The target was a KTSC domain-containing protein from Pseudomonadota. The site spanned a loop near its N-terminus and a neighboring stretch of two helices joined by a short loop.

Target sequence: MSKLSAINMQQIESSQIHSIGHDSVSNTLAIRFKSKGEPAALYHYKNVSADEYAAFSGAESIGSHFYRNIKADTDRYPFQRINEKKDDE

The starting binder was an antibody Fv: VH: QVQLQQSGPRLVRPSQTLSLTCAISGDSLSGGRYYVSWIRQSPSRGLEWLGRTSVDTPRSNYYAVSVKSRITVNPDTSRNQFTLQLNSVTPEDTALYYCARMKSGLLINTNKFYWGQGTLVTVSS VL: QSALTQPASVSGSPGQSITISCTGTSSNIGGGGDVSWYQQHPDKAPKVLLYDDNLRSSGVSSRFSGSKSGNTASLTISGLQAEDQADYHCSSLDSSERRVFGGGTKLTVL

This is the structural model for those sequences.
């Protein structure tokens, strides 16, 4: 795939996560993490249904929910870091 | 100004149901992606979280293991309030009870946390 | 017994920095549970100072900061002031999404 679909992101209040988004067609969860308090790497997690995203985005702590329920299960939620560097060379 | 006003009995007899109400003024409970919670405090056990529930659908409930068989937390958006029911109380349920409302992490606005003033409930014959 | 362990008391002089620890297990703090810190003055409801490990609630001074490493979270109060004298509590989420509290720490400002 020459380009991954952009997923609309919404900023949240979390010590570790800057923003989140979801594409219900591809069942892809997008997370932009923080580094040193600033927006940093973007990751996509596959196999996240709309119902799972609702539970995640509605959690009391989105960071804790991610760590325990999504990050912990790499077989169910395969992931990749998204290269955001322009490919215009 | 958002305020949480608690009401309910101060004395409850053993084996009865403790019912407390937390009324919200200055803001609507519905549509804000809120959680509502009950916490109690006693000299012997300190602060104890009892449970929380999401106000909007889909409803999610979480209750402390120590009370999960006896507790219900119910939002009532039509009355802009939520309640605690704790069945089959014993003197060990004597405590100062607090209600609280918080916004989920999705909402980046100020003032995520509001607590009620506390209601001292004594369980005795 | 409280699920999280805090020292029973801590003291400091005005202007000093102090740290209050909160130690849990791999099922709460060490397992990714977010940490909140609460200040409670006598006869008042607790007030949320910090949530999600280190985020300050609205209106909370930057003198209050939080950190977390392994099973232990820490609240640091810099530039200690007389009005900081209070009880301080910590909480975290356990592996079942239940919130558990520490036993509390009485801070005395000498």
């Amino acid at each position: 795939m020459s380009k991954l679909s952009a997923i609309n992101m919404q900023q949240i209040e979390s010590s570790q996560i800057h923003s989140i988004g979801h594409d219900s067609v591809s069942n892809t969860l997008a997370i932009r993490f923080k580094s040193k308090g600033e927006p940093a790497a973007l990751y996509h997690y596959k196999n996240v249904s709309a119902d799972e995203y609702a539970a995640f985005s509605g959690a009391e702590s989105i960071g804790s929910h991610f760590y325990r329920n999504i990050k912990a299960d790499t077989d169910r939620y395969p992931f990749q870091r998204i290269n955001e560097k322009k490919d215009d060379e | 100004q958002v305020q949480l006003q608690q009401s309910g009995p101060r004395l409850v007899r053993p084996s009865q149901t403790l019912s407390l109400t937390c009324a919200i003024s200055g803001d609507s409970l519905s549509g804000g992606r809120y959680y509502v919670s009950w916490i109690r405090q006693s000299p012997s056990r300190g602060l104890e979280w009892l449970g929380r529930t999401s106000v909007d659908t889909p409803r999610s409930n979480y209750y402390a293991v120590s009370v999960k068989s006896r507790i219900t937390v119910n939002p009532d958006t039509s009355r802009n309030q939520f309640t605690l029911q704790l069945n089959s109380v014993t003197p060990e349920d004597t405590a100062l009870y607090y209600c609280a409302r918080m916004k989920s992490g999705l909402l980046i606005n100020t003032n995520k946390f509001y607590w009620g003033q506390g209601t001292l409930v004594t369980v005795s014959s | 017994q409280s699920a999280l362990t805090q020292p029973a008391s801590v003291s400091g002089s005005p202007g000093q920095s102090i740290t209050i620890s909160c130690t849990g297990t791999s099922s709460n703090i060490g397992g990714g549970g977010d940490v909140s810190w609460y200040q409670q003055h006598p006869d008042k409801a607790p007030k949320v100072l910090l949530y999600d490990d280190n985020l300050r609630s609205s209106g909370v001074s930057s003198r209050f900061s939080g950190s977390k490493s392994g099973n232990t979270a820490s609240l640091t109060i810099s530039g200690l002031q007389a009005e900081d004298q209070a009880d301080y509590h910590c909480s975290s989420l356990d592996s079942s999404e239940r919130r558990v509290f520490g036993g509390g720490t009485k801070l005395t400002v000498l």

Binder residues are marked HC (heavy chain) or LC (light chain) and numbered sequentially along each chain; unmarked residues belong to the target. All structures and effects on binding were computed, and none was tested experimentally.

The first variant combined lysine in place of HC Met102 with asparagine in place of both LC Asp52 and LC Leu55, and produced looser predicted binding than the starting design. The lysine added a hydrogen bond to the Glu60 backbone. However, the aspartate's hydrogen bonds and the leucine's packing at Ser14 and Ser15 disappeared, which probably outweighed the new contacts.

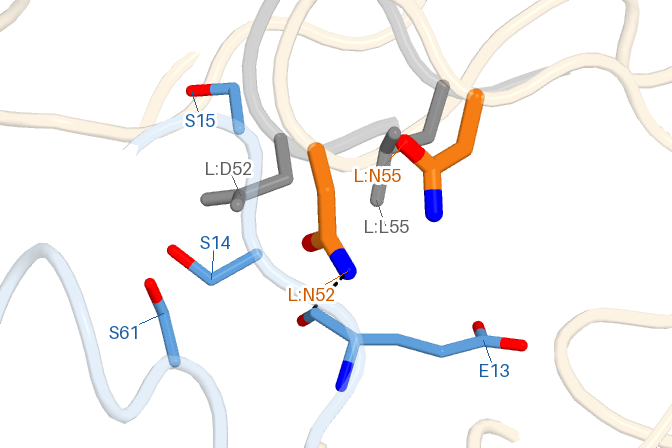
Asparagine in place of LC Asp52 and LC Leu55 near Glu13, Ser14 and Ser15, with old side chains gray, new ones orange and target residues blue. Each close-up shows one of several predicted models, with close polar atoms joined by dashes; only those that persist from model to model count as bonds in the text.

With phenylalanine in place of HC Pro58, the expected result was essentially no change in binding. The ring reached Ala54, where proline had made no lasting target contact, but this peripheral packing apparently added little. The starting design remained the current lead.

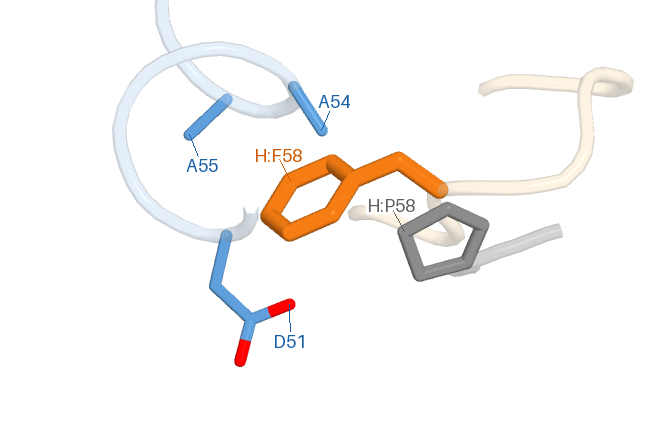
Phenylalanine in place of HC Pro58, beside Asp51, Ala54 and Ala55.

The binder bearing leucine in place of HC Ile108 was predicted to stick about as well as the current lead, and was set aside. Both isomers lay against Gln11, Ile12 and Glu13, although HC Leu106 lost its contact with Ser57.

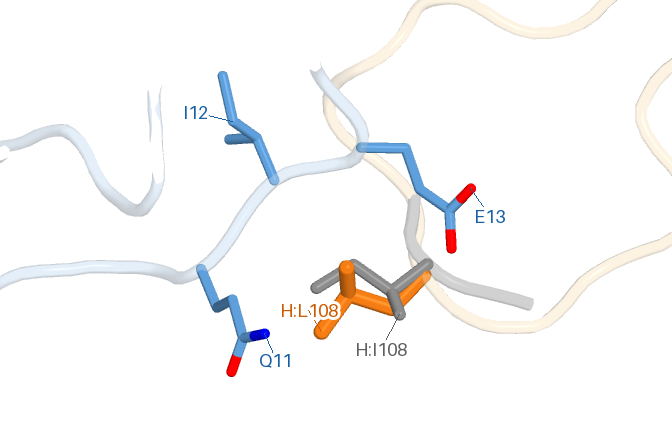
Leucine in place of HC Ile108, beside Gln11, Ile12 and Glu13.

By the model's reckoning, the variant with asparagine in place of HC Arg52, tryptophan in place of HC Gly105 and tyrosine in place of LC Gly33 was a far weaker binder than the current lead. It could not be placed reliably on the target. Removing the arginine's salt bridge to Glu60 may have contributed, as may crowding from large rings at former glycines.

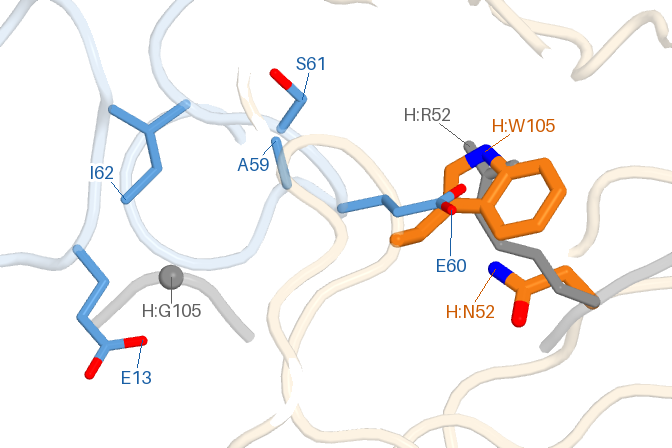
Tryptophan in place of HC Gly105 and asparagine in place of HC Arg52, overlaid on the earlier pose near Glu13 and Glu60.

The computed effect of glutamine in place of LC Gly31 and leucine in place of LC Asp52 was detrimental. Glutamine kept the backbone hydrogen bond to Arg68. Leucine rested against Glu13 without the aspartate's bonds to Ser14 and Ser15, and LC Leu55 lost both serines too, suggesting that this hydroxyl-rich patch suited a carboxylate.

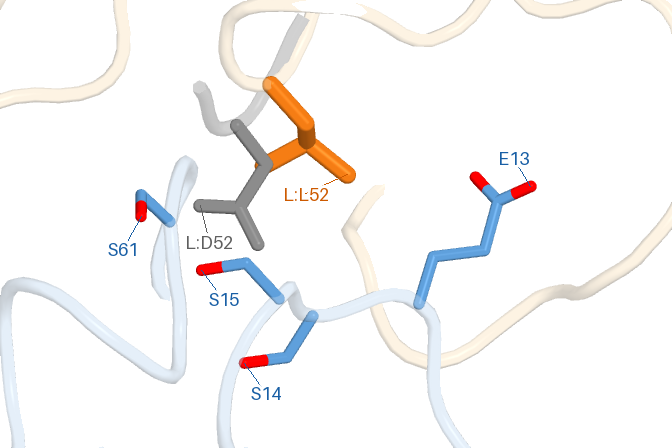
Leucine in place of LC Asp52, near Glu13, Ser14 and Ser15.

Histidine in place of HC Met102 was predicted to roughly preserve affinity. It packed against Glu60 as methionine had and added a hydrogen bond, whose value may have been offset by the cost of stripping water from polar groups. The current lead stood.

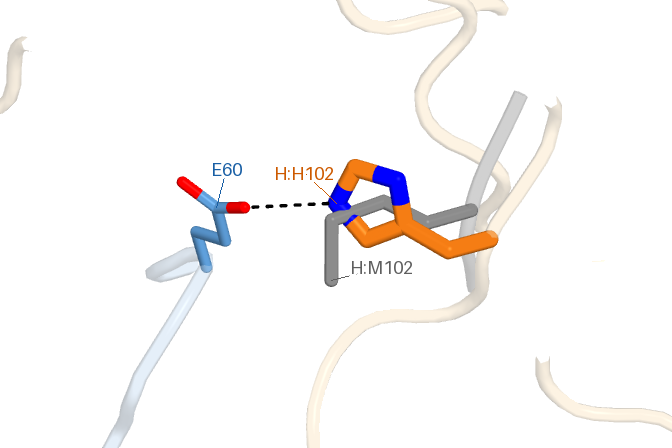
Histidine in place of HC Met102, beside Glu60.

Leucine in place of HC Ser104, tyrosine in place of LC Leu93 and serine in place of LC Arg99 together produced much looser predicted binding. No dependable complex emerged. Serine could not replace the arginine's salt bridge to Glu60, and tyrosine might have disturbed the backbone that bonded to Arg68, but neither mutation was tested alone.

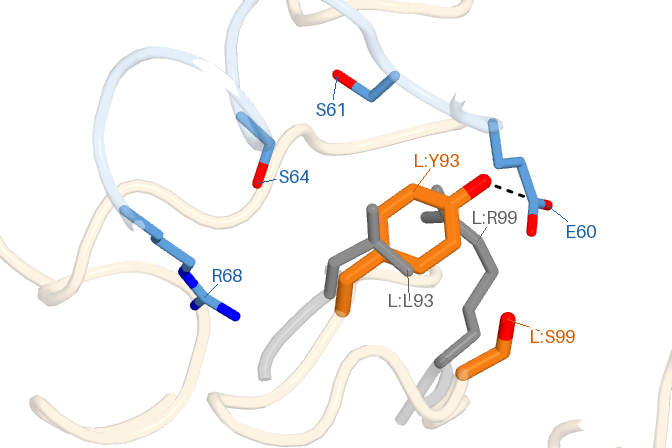
Tyrosine in place of LC Leu93 and serine in place of LC Arg99, near Glu60 and Arg68.

When the binder took on threonine in place of LC Asn28, isoleucine in place of LC Leu93 and lysine in place of LC Arg99, the modeled result was weaker binding. The backbone bonds to Arg68 survived and lysine still formed a salt bridge with Glu60, so the contacts did not explain the decline.

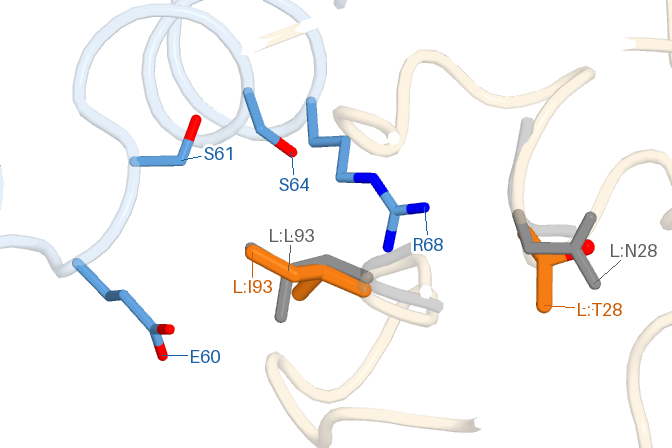
Isoleucine in place of LC Leu93 and threonine in place of LC Asn28, near Ser64 and Arg68.

The binder bearing valine in place of HC Tyr35, lysine in place of LC Gly33 and tyrosine in place of LC Ser95 was expected to stick far worse than the current lead. Its position on the target was uncertain. HC Tyr35 had covered Ala59 and Glu60 and bonded to the Gly58 backbone, a reach valine probably lacked, though the other mutations could also have mattered.

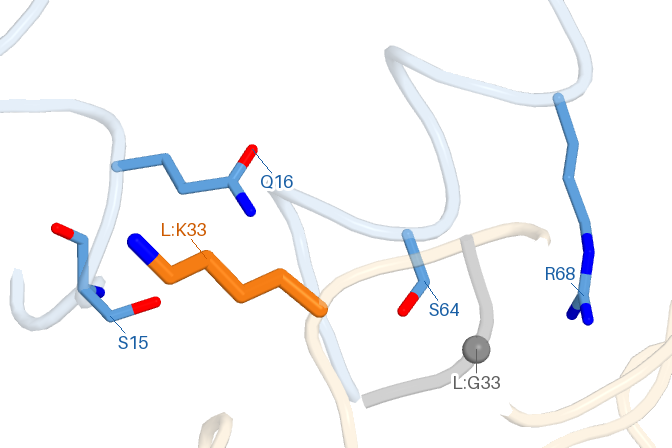
Lysine in place of LC Gly33, overlaid on the earlier pose near Ser15, Gln16, Ser64 and Arg68.

The model rated the variant with valine in place of HC Ile108 a stronger binder, and it became the current lead. The shorter side chain met the same Gln11, Ile12 and Glu13, so the contacts offered no clear reason for the gain.

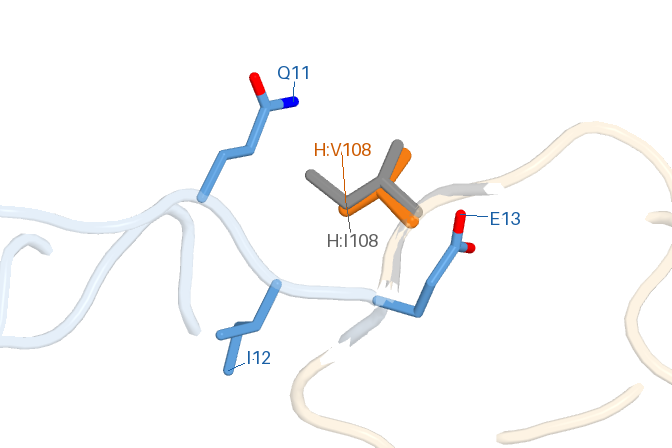
Valine in place of HC Ile108, beside Gln11, Ile12 and Glu13.

The predicted effect of phenylalanine in place of HC Gly105, histidine in place of HC Leu106 and isoleucine in place of HC Leu107 was strongly detrimental. Phenylalanine took over the contacts of HC Leu106 with Gln10 and Ile20, while histidine only grazed the target. The backbone at HC positions 105 and 109 stopped bonding to Glu13, suggesting that the loop had been pushed out of register.

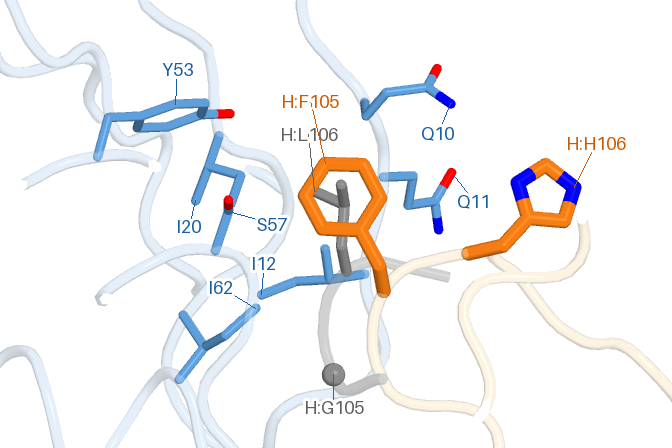
Histidine in place of HC Leu106 and phenylalanine in place of HC Gly105 near Gln10, Ile12 and Ile20, with the old binder overlaid on the new pose.

Phenylalanine in place of HC Tyr35, together with proline in place of HC Gly105, was predicted to enhance affinity. Phenylalanine gave up the bond to Gly58 but lay against Ala59 and Glu60. Proline kept the backbone bond to Glu13 and added packing against Glu60 and Ile62, perhaps also stiffening the loop. Their separate contributions were unknown, and both were carried forward.

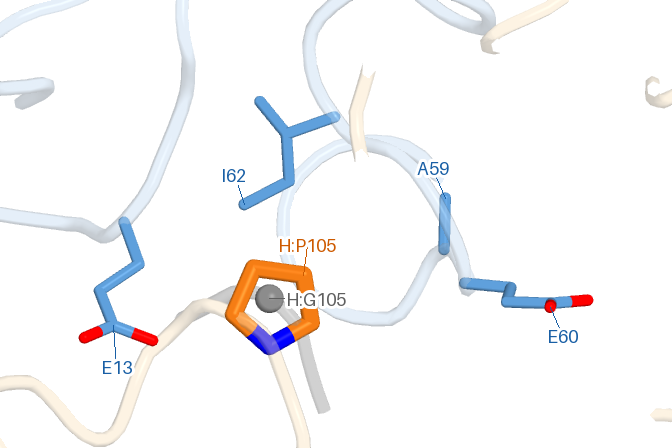
Proline in place of HC Gly105, among Glu13, Ala59, Glu60 and Ile62.

Arginine in place of HC Met102, valine in place of HC Leu107 and phenylalanine in place of LC Glu97 produced tighter modeled binding than the current lead. Where glutamate had only brushed His65, the ring packed along Ser64, His65 and Arg68, a plausible but unproven source of the gain. Arginine stayed against Glu60, valine remained marginal, and HC Leu106 picked up Ser57 and Ile62. All three mutations were kept.

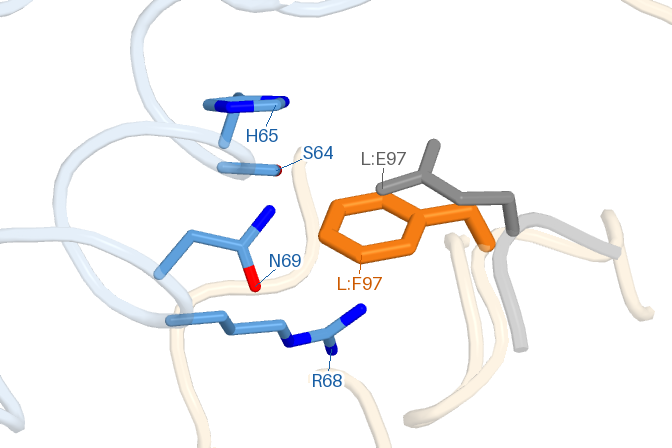
Phenylalanine in place of LC Glu97, beside Ser64, His65, Arg68 and Asn69.

With histidine in place of LC Asn28 and asparagine in place of LC Gly33, the expected result was reduced binding. Neither position had much direct contact before or after. However, Arg68 lost its bonds to the backbone of LC Gly31, LC Leu93 and LC Asp94 while regaining one to LC Ser27, which suggested a change in loop shape.

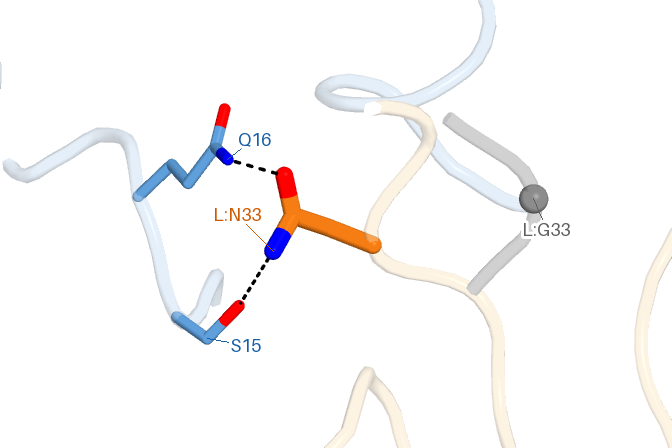
Asparagine in place of LC Gly33 near Ser15 and Gln16, with the old binder overlaid on the new pose.

The binder bearing glycine in place of HC Asn109 was computed to hold the target about as well as the current lead, and was not adopted. The bond to Glu13 came from the backbone and persisted, so the side chain appeared dispensable.

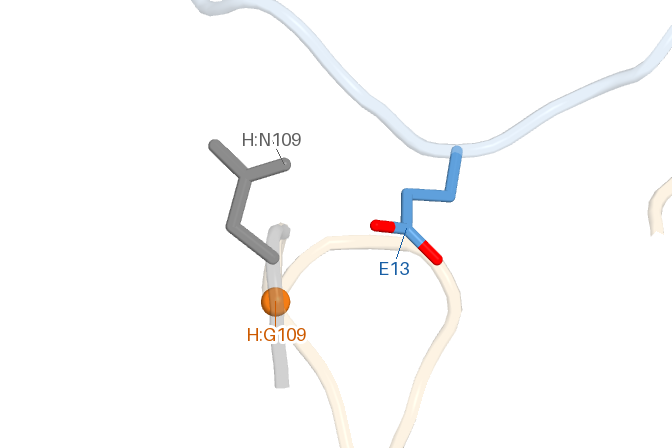
Glycine in place of HC Asn109, beside Glu13.

By the model's estimate, the variant with histidine in place of HC Leu106, methionine in place of LC Asn54 and tryptophan in place of LC Asp94 was a much weaker binder than the current lead. Histidine bonded to Gln10 but lost the leucine's contact with Ile62, and the backbone at LC positions 93 and 94 released Arg68. Methionine's packing against Ser15 and a new salt bridge from HC Arg102 to Glu60 evidently did not compensate.

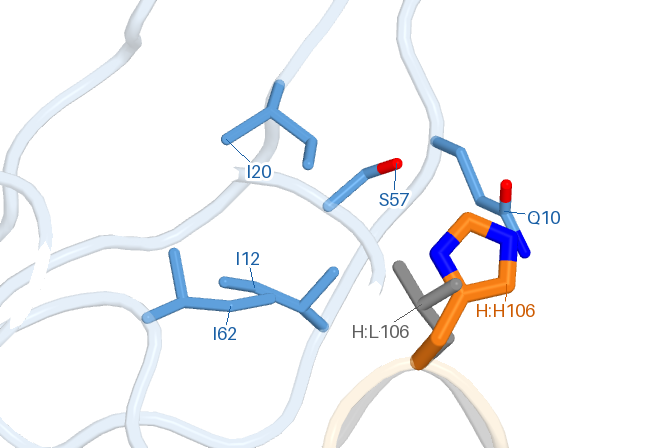
Histidine in place of HC Leu106, near Gln10, Ser57 and Ile62.

The best design overall carried HC Phe35, HC Arg102, HC Pro105, HC Val107, HC Val108 and LC Phe97. It was predicted to bind far better than the start, with a confidently modeled interface.

Final sequence: VH: QVQLQQSGPRLVRPSQTLSLTCAISGDSLSGGRYFVSWIRQSPSRGLEWLGRTSVDTPRSNYYAVSVKSRITVNPDTSRNQFTLQLNSVTPEDTALYYCARRKSPLVVNTNKFYWGQGTLVTVSS VL: QSALTQPASVSGSPGQSITISCTGTSSNIGGGGDVSWYQQHPDKAPKVLLYDDNLRSSGVSSRFSGSKSGNTASLTISGLQAEDQADYHCSSLDSSFRRVFGGGTKLTVL

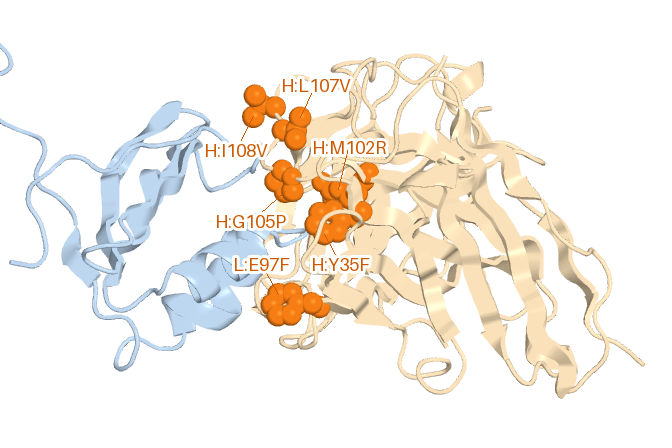
The final complex, with the target pale blue, the binder pale orange and the mutated side chains as orange spheres.

The predictions favored surrounding Glu60 with positive charge from HC Arg52 and LC Arg99 and an aromatic ring at HC 35, while HC 102 tolerated different side chains. Along the target's N-terminal loop, they favored proline at HC 105 and valine at HC 108, with HC Lys112 and backbone bonds holding Glu13, and LC Asp52 and LC Leu55 meeting Ser14 and Ser15. On the helices, the best design placed leucine at HC 106 against Ile62 and an aromatic ring at LC 97 against His65, and held Arg68 through the LC backbone.

The changes to avoid, inferred from variants with several mutations each, were removing the salt bridges to Glu60, replacing LC Asp52, putting large rings at HC 105 or histidine at HC 106, and adding bulk at LC Gly33, LC Leu93 or LC Asp94. New side-chain contacts generally did not rescue predicted binding when the hydrogen-bond network around Glu13, Ser15 or Arg68 was broken up.